The target was a KTSC domain-containing protein from Actinomycetota, possibly just one domain of it. Its site was a helical surface with exposed hydrophobic side chains, bordered by strands and loops, and the binder was an antibody Fv. All structures and binding changes described here were a computational model's predictions, not observations.

Target sequence: MARPQGQPQMLPVDSSSIERIGYVGYDRELYIEFRNGRLYVYEGVPAWVHVELLQAGSRGSYLNTEIKPNHAYRHVT

Starting Fv, with VH and VL each numbered sequentially: VH: EVQLVESGGGLVQPGGSLRLSCAASGFTDDEYEDHWVRQAPGKGLEWVAYIEDYGKIISYADSVKGRFTISADTSKNTAYLQMNSLRAEDTAVYYCARYVFDIEVPHIKIYWGQGTLVTVSS VL: DIQMTQSPSSLSASVGDRVTITCRASQSVISLHAWYQQKPGKAPKLLIYSASRLGSGVPSRFSGSRSGTDFTLTISSLQPEDFATYYCQQNNDDSSTFGQGTKVEIK

The predicted pose of the binder on its target:
Amino acid sequence: MARPQGQPQMLPVDSSSIERIGYVGYDRELYIEFRNGRLYVYEGVPAWVHVELLQAGSRGSYLNTEIKPNHAYRHVT
Amino acid sequence: EVQLVESGGGLVQPGGSLRLSCAASGFTDDEYEDHWVRQAPGKGLEWVAYIEDYGKIISYADSVKGRFTISADTSKNTAYLQMNSLRAEDTAVYYCARYVFDIEVPHIKIYWGQGTLVTVSS
Amino acid sequence: DIQMTQSPSSLSASVGDRVTITCRASQSVISLHAWYQQKPGKAPKLLIYSASRLGSGVPSRFSGSRSGTDFTLTISSLQPEDFATYYCQQNNDDSSTFGQGTKVEIK
């Protein structure tokens, strides 16, 4: 199956620190756009982690406690 | 209505082979993982293997590595478990389970089939 | 592989009792954690996912919680239909592990 091209659809979320979230299931890449405009990609993120982030009471807290310590990431912009 | 139906179980001698199927119907286009889980008579649940919906990530329990192969045919919405070099301790009811990752109303749904019996005996 | 130590392996209780079952994971790793109910001759049924979230159609008397590597299923007021075997499960990318099960029997 061919690899999808480009960024995923970025969806706005209710968060004090996160502006938009996107996910590419094929590559297991989680895209986080912060309110300051910076875009980060977290690697190897399973689909269930993506759902847990979306349903978390504090998405910023979940990202910082459950995702950042366990996944490599890169700055895109 | 969603449904998972396992098939392919039966009686086989040690060293033999069987191929199990898990046919899925009624599912939406959400992302998912398909798992095989087995249960020996009178025993607890034992995870066997999973395959994610793109077929890129596959993992096996140590007890079956090298003998079992999980695969999928997305055009038929069916997952398979090819079981080779079967042993008496592989005797169990084999369930398939589908983990569905719904992002619109974020939650995880886990569906189970009815199970298919594999008996490995001389 | 991660080990899941579930306790107790069985318990006797009466209708209306509060029942608590625990699982301990051998390692603290990010994982999807679930609880299942299984009745004889039937497939497991999801009760709790993500440690504490109710599965679809699951009565609110069921609840789950996590403290570090300890995971707890609670039935706040046991009903006749709750006599069954319960399993915890821990899932990650590399493997999945079930606890050995807890049989809940009528006293």

Round 1 introduced VH I57V/H107S. Ile57, in CDR-H2, lay against target Arg28, while His107, in CDR-H3, grazed target Val51 and Gln55. Predicted binding improved, and this became the parent sequence. Val57 still met Arg28, and Ser107 brushed only Val51. Smaller side chains may have eased the fit, though neither substitution was tested alone.

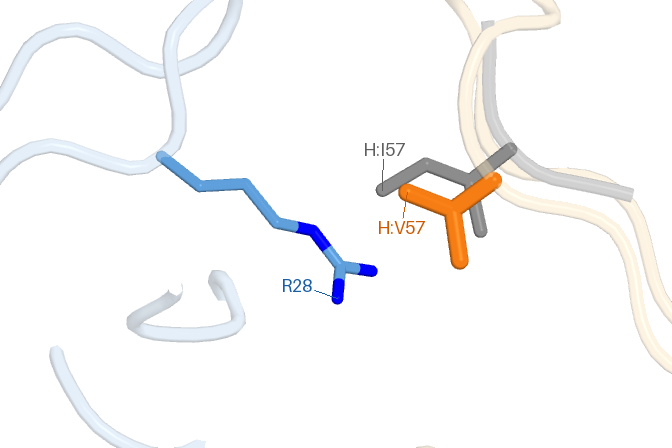
VH I57V beside target Arg28, with the old side chain gray, the new one orange and target residues blue. Only one of the repeated predictions is pictured each time, with dashes for its possible hydrogen bonds; the text counts only contacts that most of the models share.

Round 2 combined VH I108K with VL I30T/L32I/D93Y. Ile108, Ile30 and Leu32 surrounded target Trp48, and Asp93 formed a salt bridge with target Arg28. The variant fell far behind in the prediction, with no reliable binding arrangement. Putting charge and polarity beside the tryptophan while removing an ion pair was plausibly costly.

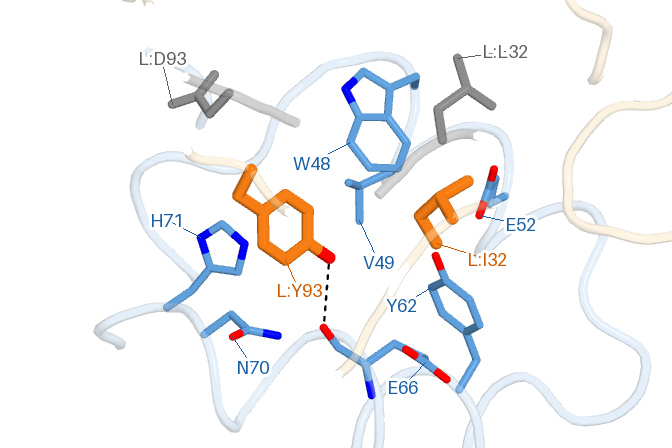
VL D93Y/L32I near target Trp48, Glu52, Glu66 and Asn70.

Round 3 tried VH E31L/S107T and VL I30L/R53K. Glu31 and Ser107 made only glancing contacts, Ile30 rested on target Trp48, Glu66 and Asn70, and Arg53 hydrogen-bonded to the target's Gln55 backbone. Predicted binding was greatly reduced. The complex could not be placed confidently, leaving the responsible substitution unclear.

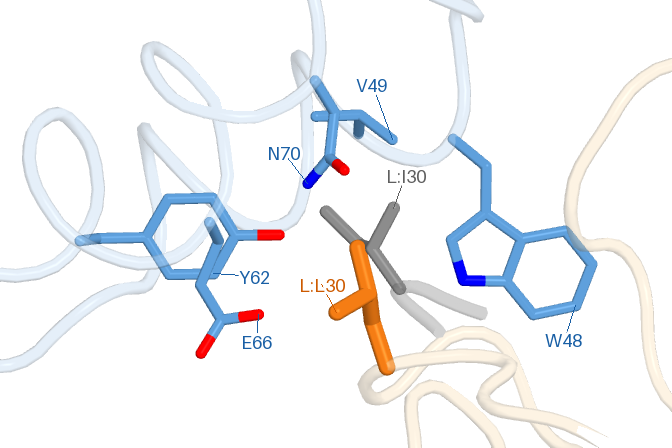
VL I30L near target Trp48, Glu66 and Asn70.

In round 4, VH Y54L replaced a CDR-H2 tyrosine lying over target Gly25 and Tyr26. This was expected to reduce affinity sharply, and no dependable pose emerged. In this background, leucine may have compensated poorly for the broad ring.

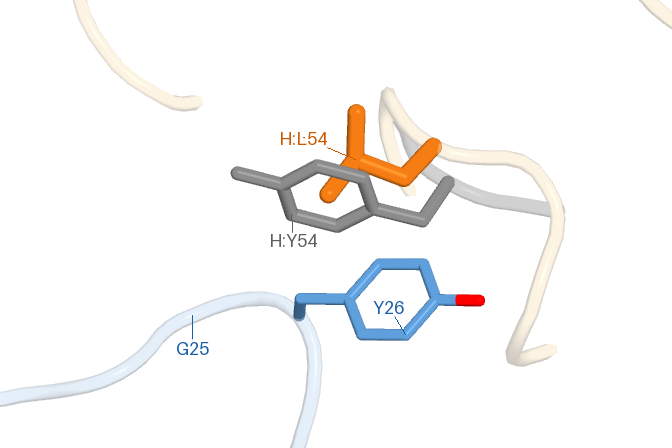
VH Y54L beside target Gly25 and Tyr26.

Round 5 paired VH F101Y with VL R53E. Phe101 nestled among target Ala47, Trp48 and Val51, and Arg53 held the backbone of target Gln55. The pair was far inferior by the score, and its placement was uncertain. A hydroxyl might have been unwelcome in that nonpolar patch, and glutamate could not donate arginine's hydrogen bond.

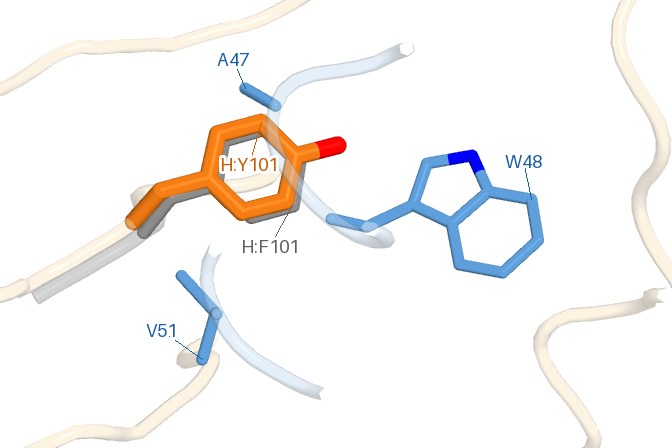
VH F101Y among target Ala47, Trp48 and Val51.

Round 6 isolated VL I30L, at the CDR-L1 position contacting target Trp48, Glu66 and Asn70. It was expected to be a weaker binder. Leu30 lost Trp48 and only skimmed the others, although VH Ile103 gained packing against target His50. Since these residues are isomers, the branch position probably mattered.

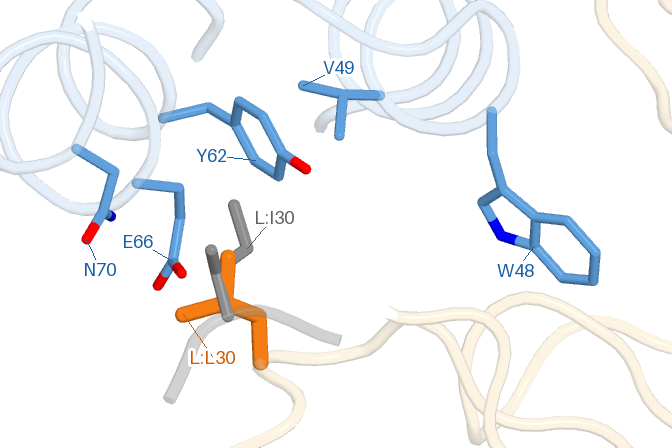
VL I30L with target Trp48, Tyr62, Glu66 and Asn70.

Round 7 joined VH Y54L to VL I30L/Y49D/S50K. Besides the Tyr54 and Ile30 contacts already described, framework Tyr49 grazed target Gln55, and Ser50 hydrogen-bonded to target Glu52. The variant came out far behind in the prediction, without a trustworthy pose. Y54L and I30L had each been unfavorable alone, so the new charges could not be judged.

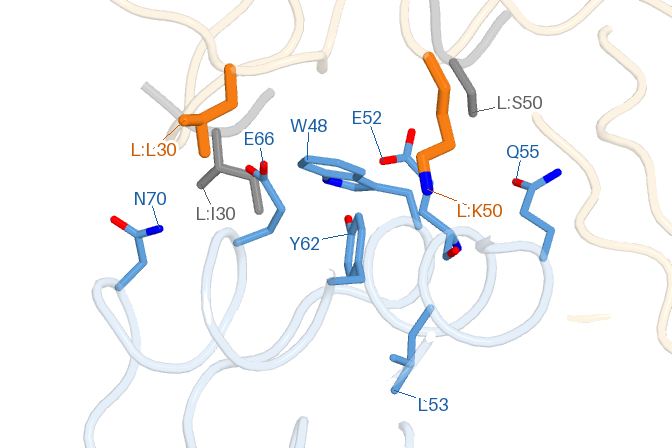
VL S50K/I30L, laid onto the earlier design's pose, near target Trp48, Glu52 and Gln55.

Round 8 made VH V105S, at a CDR-H3 residue with no persistent target contact. Predicted binding dropped steeply, and the binding mode became uncertain. Contacts did not explain this; valine may have supported the loop's shape.

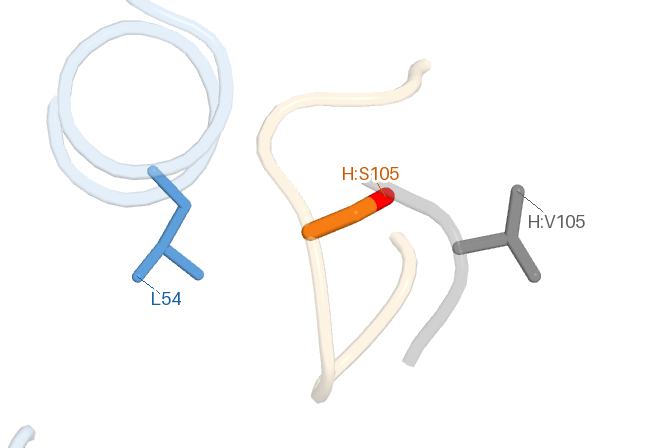
VH V105S, laid onto the earlier design's pose, near target Leu54.

Round 9 tested VH E31Q/S107G. Glu31 lightly touched target Tyr23, Gly25 and Ala47, and Ser107 brushed target Val51. A much weaker binder was expected, and no clear pose was found. Such light contacts offered little explanation, though glycine might have loosened CDR-H3.

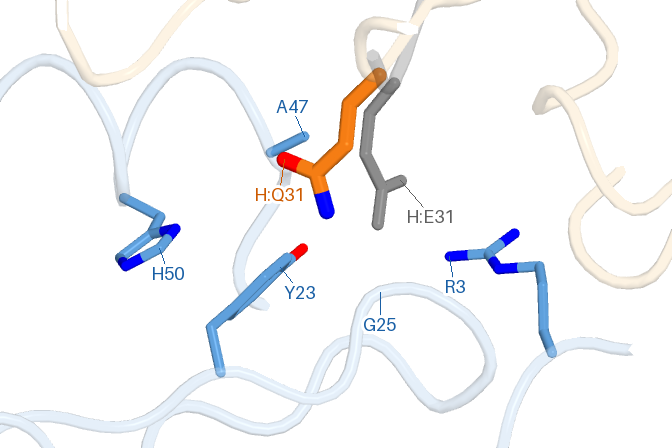
VH E31Q near target Tyr23, Gly25 and Ala47.

Round 10 brought together VH E33D/Y54E and VL V29G/I30F. Glu33 was salt-bridged to target Arg28, Tyr54 and Ile30 packed as before, and Val29 had no lasting contact. The variant was far inferior by the score and lacked a convincing placement. A shortened acid, a charge on a packing surface or altered CDR-L1 geometry could each have contributed.

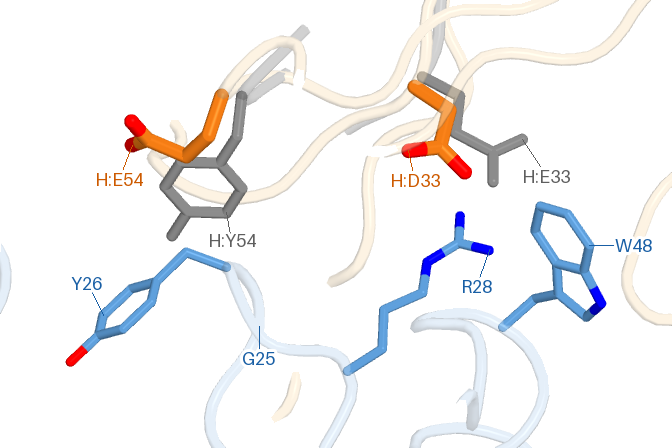
VH Y54E/E33D near target Gly25, Tyr26, Arg28 and Trp48.

In round 11, VH D102G removed a CDR-H3 side chain at a position grazing target Val51. Predicted binding was essentially unchanged, and the parent sequence was retained. Gly102 made the same faint contact, suggesting that the carboxylate contributed little.

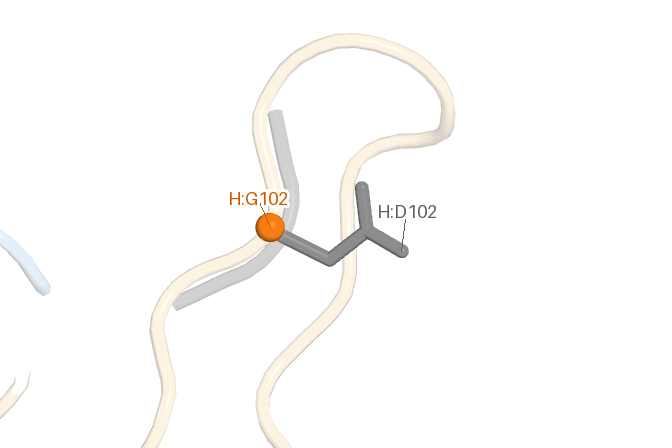
VH D102G, with no target residue close enough to be drawn.

Round 12 made VL N91H in CDR-L3, where asparagine skimmed target Trp48. This was expected to enhance affinity and was carried forward. His91 also touched Trp48 only lightly, while salt bridges from VH Glu33 to target Arg28 and VH Lys56 to target Asp27 disappeared. The contacts left the gain unexplained.

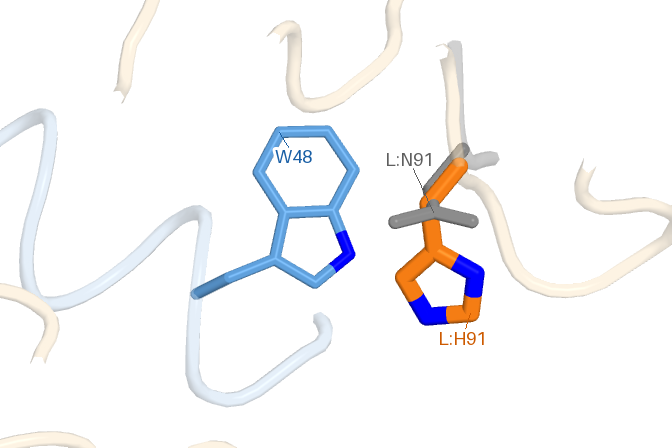
VL N91H beside target Trp48.

Round 13 made VL S31H in CDR-L1, also at the fringe of target Trp48. Predicted binding was reduced. His31 still only grazed Trp48, and the VH Glu33 and Lys56 salt bridges returned, suggesting that they were not decisive. Histidine may simply have been too bulky here.

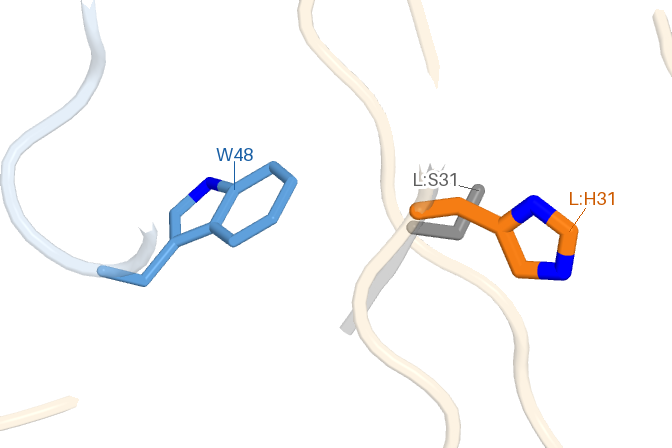
VL S31H beside target Trp48.

Round 14 introduced VH Y54L/G55S. Tyr54 covered target Met1, Gly25 and Tyr26, whereas Gly55 had no stable contact. The pair came out ahead in the prediction and entered the parent sequence. Leu54 kept Gly25 and Tyr26, and Ser55 hydrogen-bonded to target Arg28. VH Glu52 gained a salt bridge to Arg28 and a hydrogen bond to the target's Ala47 backbone, and VH Glu31 met target Tyr23. Meanwhile, VH Lys56 released target Tyr26 and VH Ile108 left target Trp48. Given round 4, leucine probably depended on Ser55, the intervening VL N91H, or both.

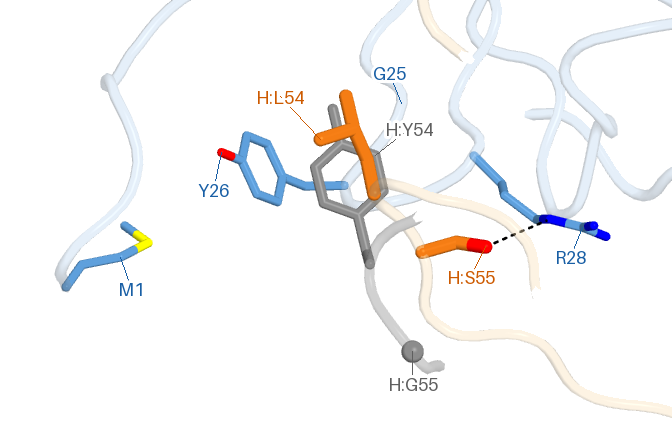
VH Y54L/G55S with target Met1, Gly25, Tyr26 and Arg28.

Round 15 tried VH L54I/P106L. Leu54 lay on target Gly25 and Tyr26, and Pro106 on target Leu54 and Gln55. The variant was inferior by the score. Both replacements kept those partners, but VL Asp93 traded its salt bridge with target Arg28 for packing on target Pro46. Losing proline's rigidity may have shifted the fit, though L54I could also have been responsible.

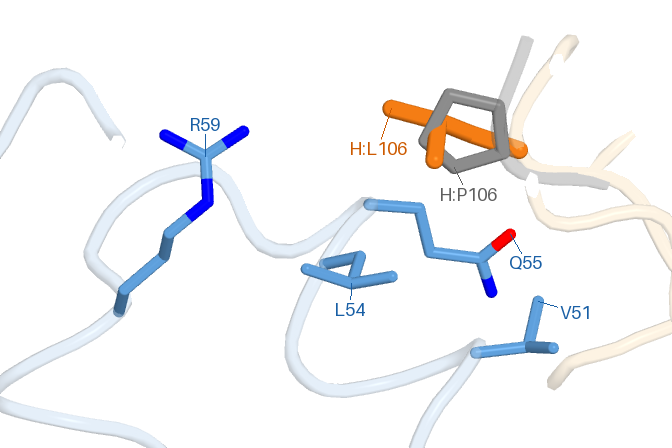
VH P106L near target Val51, Leu54 and Gln55.

Round 16 combined VH Y99F/I103V with VL S31A/L32F. Tyr99 made no consistent contact, Ile103 rested on target His50 and Leu54, Ser31 grazed target Trp48, and Leu32 packed against it. Predicted binding improved, and the set was kept. The new residues preserved that contact pattern, and VH Ile108 regained Trp48. Phe32 may have offered the tryptophan a broader, aromatic surface, but no substitution was isolated.

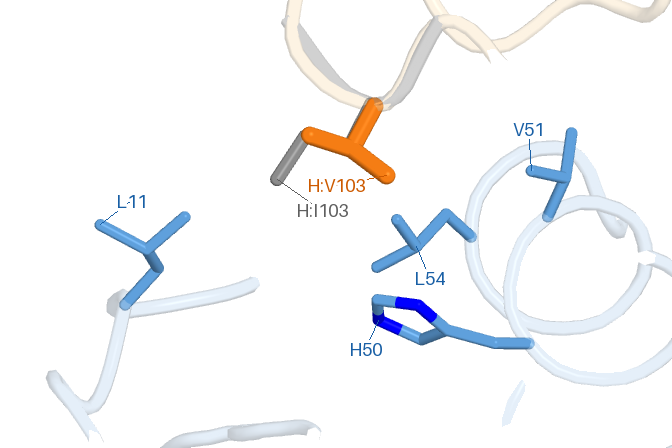
VH I103V near target His50, Val51 and Leu54.

That variant was the best overall and came out far ahead of the start in the prediction, with a confidently modelled interface. It carried VH Y54L/G55S/I57V/Y99F/I103V/H107S and VL S31A/L32F/N91H.

Final Fv: VH: EVQLVESGGGLVQPGGSLRLSCAASGFTDDEYEDHWVRQAPGKGLEWVAYIEDLSKVISYADSVKGRFTISADTSKNTAYLQMNSLRAEDTAVYYCARFVFDVEVPSIKIYWGQGTLVTVSS VL: DIQMTQSPSSLSASVGDRVTITCRASQSVIAFHAWYQQKPGKAPKLLIYSASRLGSGVPSRFSGSRSGTDFTLTISSLQPEDFATYYCQQHNDDSSTFGQGTKVEIK

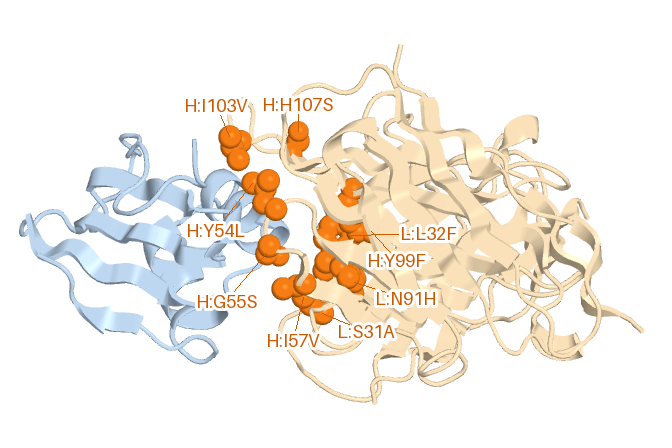
The whole final complex, with the target pale blue, the binder pale orange and side chains differing from the start as orange spheres.

The predictions favored a hydrophobic center: VH Phe101, VH Ile108 and VL Phe32 around target Trp48 and Val51, with VH Val103 and Pro106 along target His50, Leu54 and Gln55. At the edges, they favored branched Ile30 in VL against target Glu66 and Asn70, and VH Leu54, alongside Ser55, over target Gly25 and Tyr26. Target Arg28 suited acids at VH 52 and VL 93, a small hydroxyl at VH 55 and valine at VH 57. Target Glu52 and Gln55 suited the hydrogen-bond donors VL Ser50 and Arg53.

The predictions argued against leucine at VL 30, histidine at VL 31, serine at VH 105, and leucine at VH 54 without its accompanying changes. Less certainly, because those substitutions came in groups, they disfavored polar or charged groups in the hydrophobic center and the loss of VH Pro106.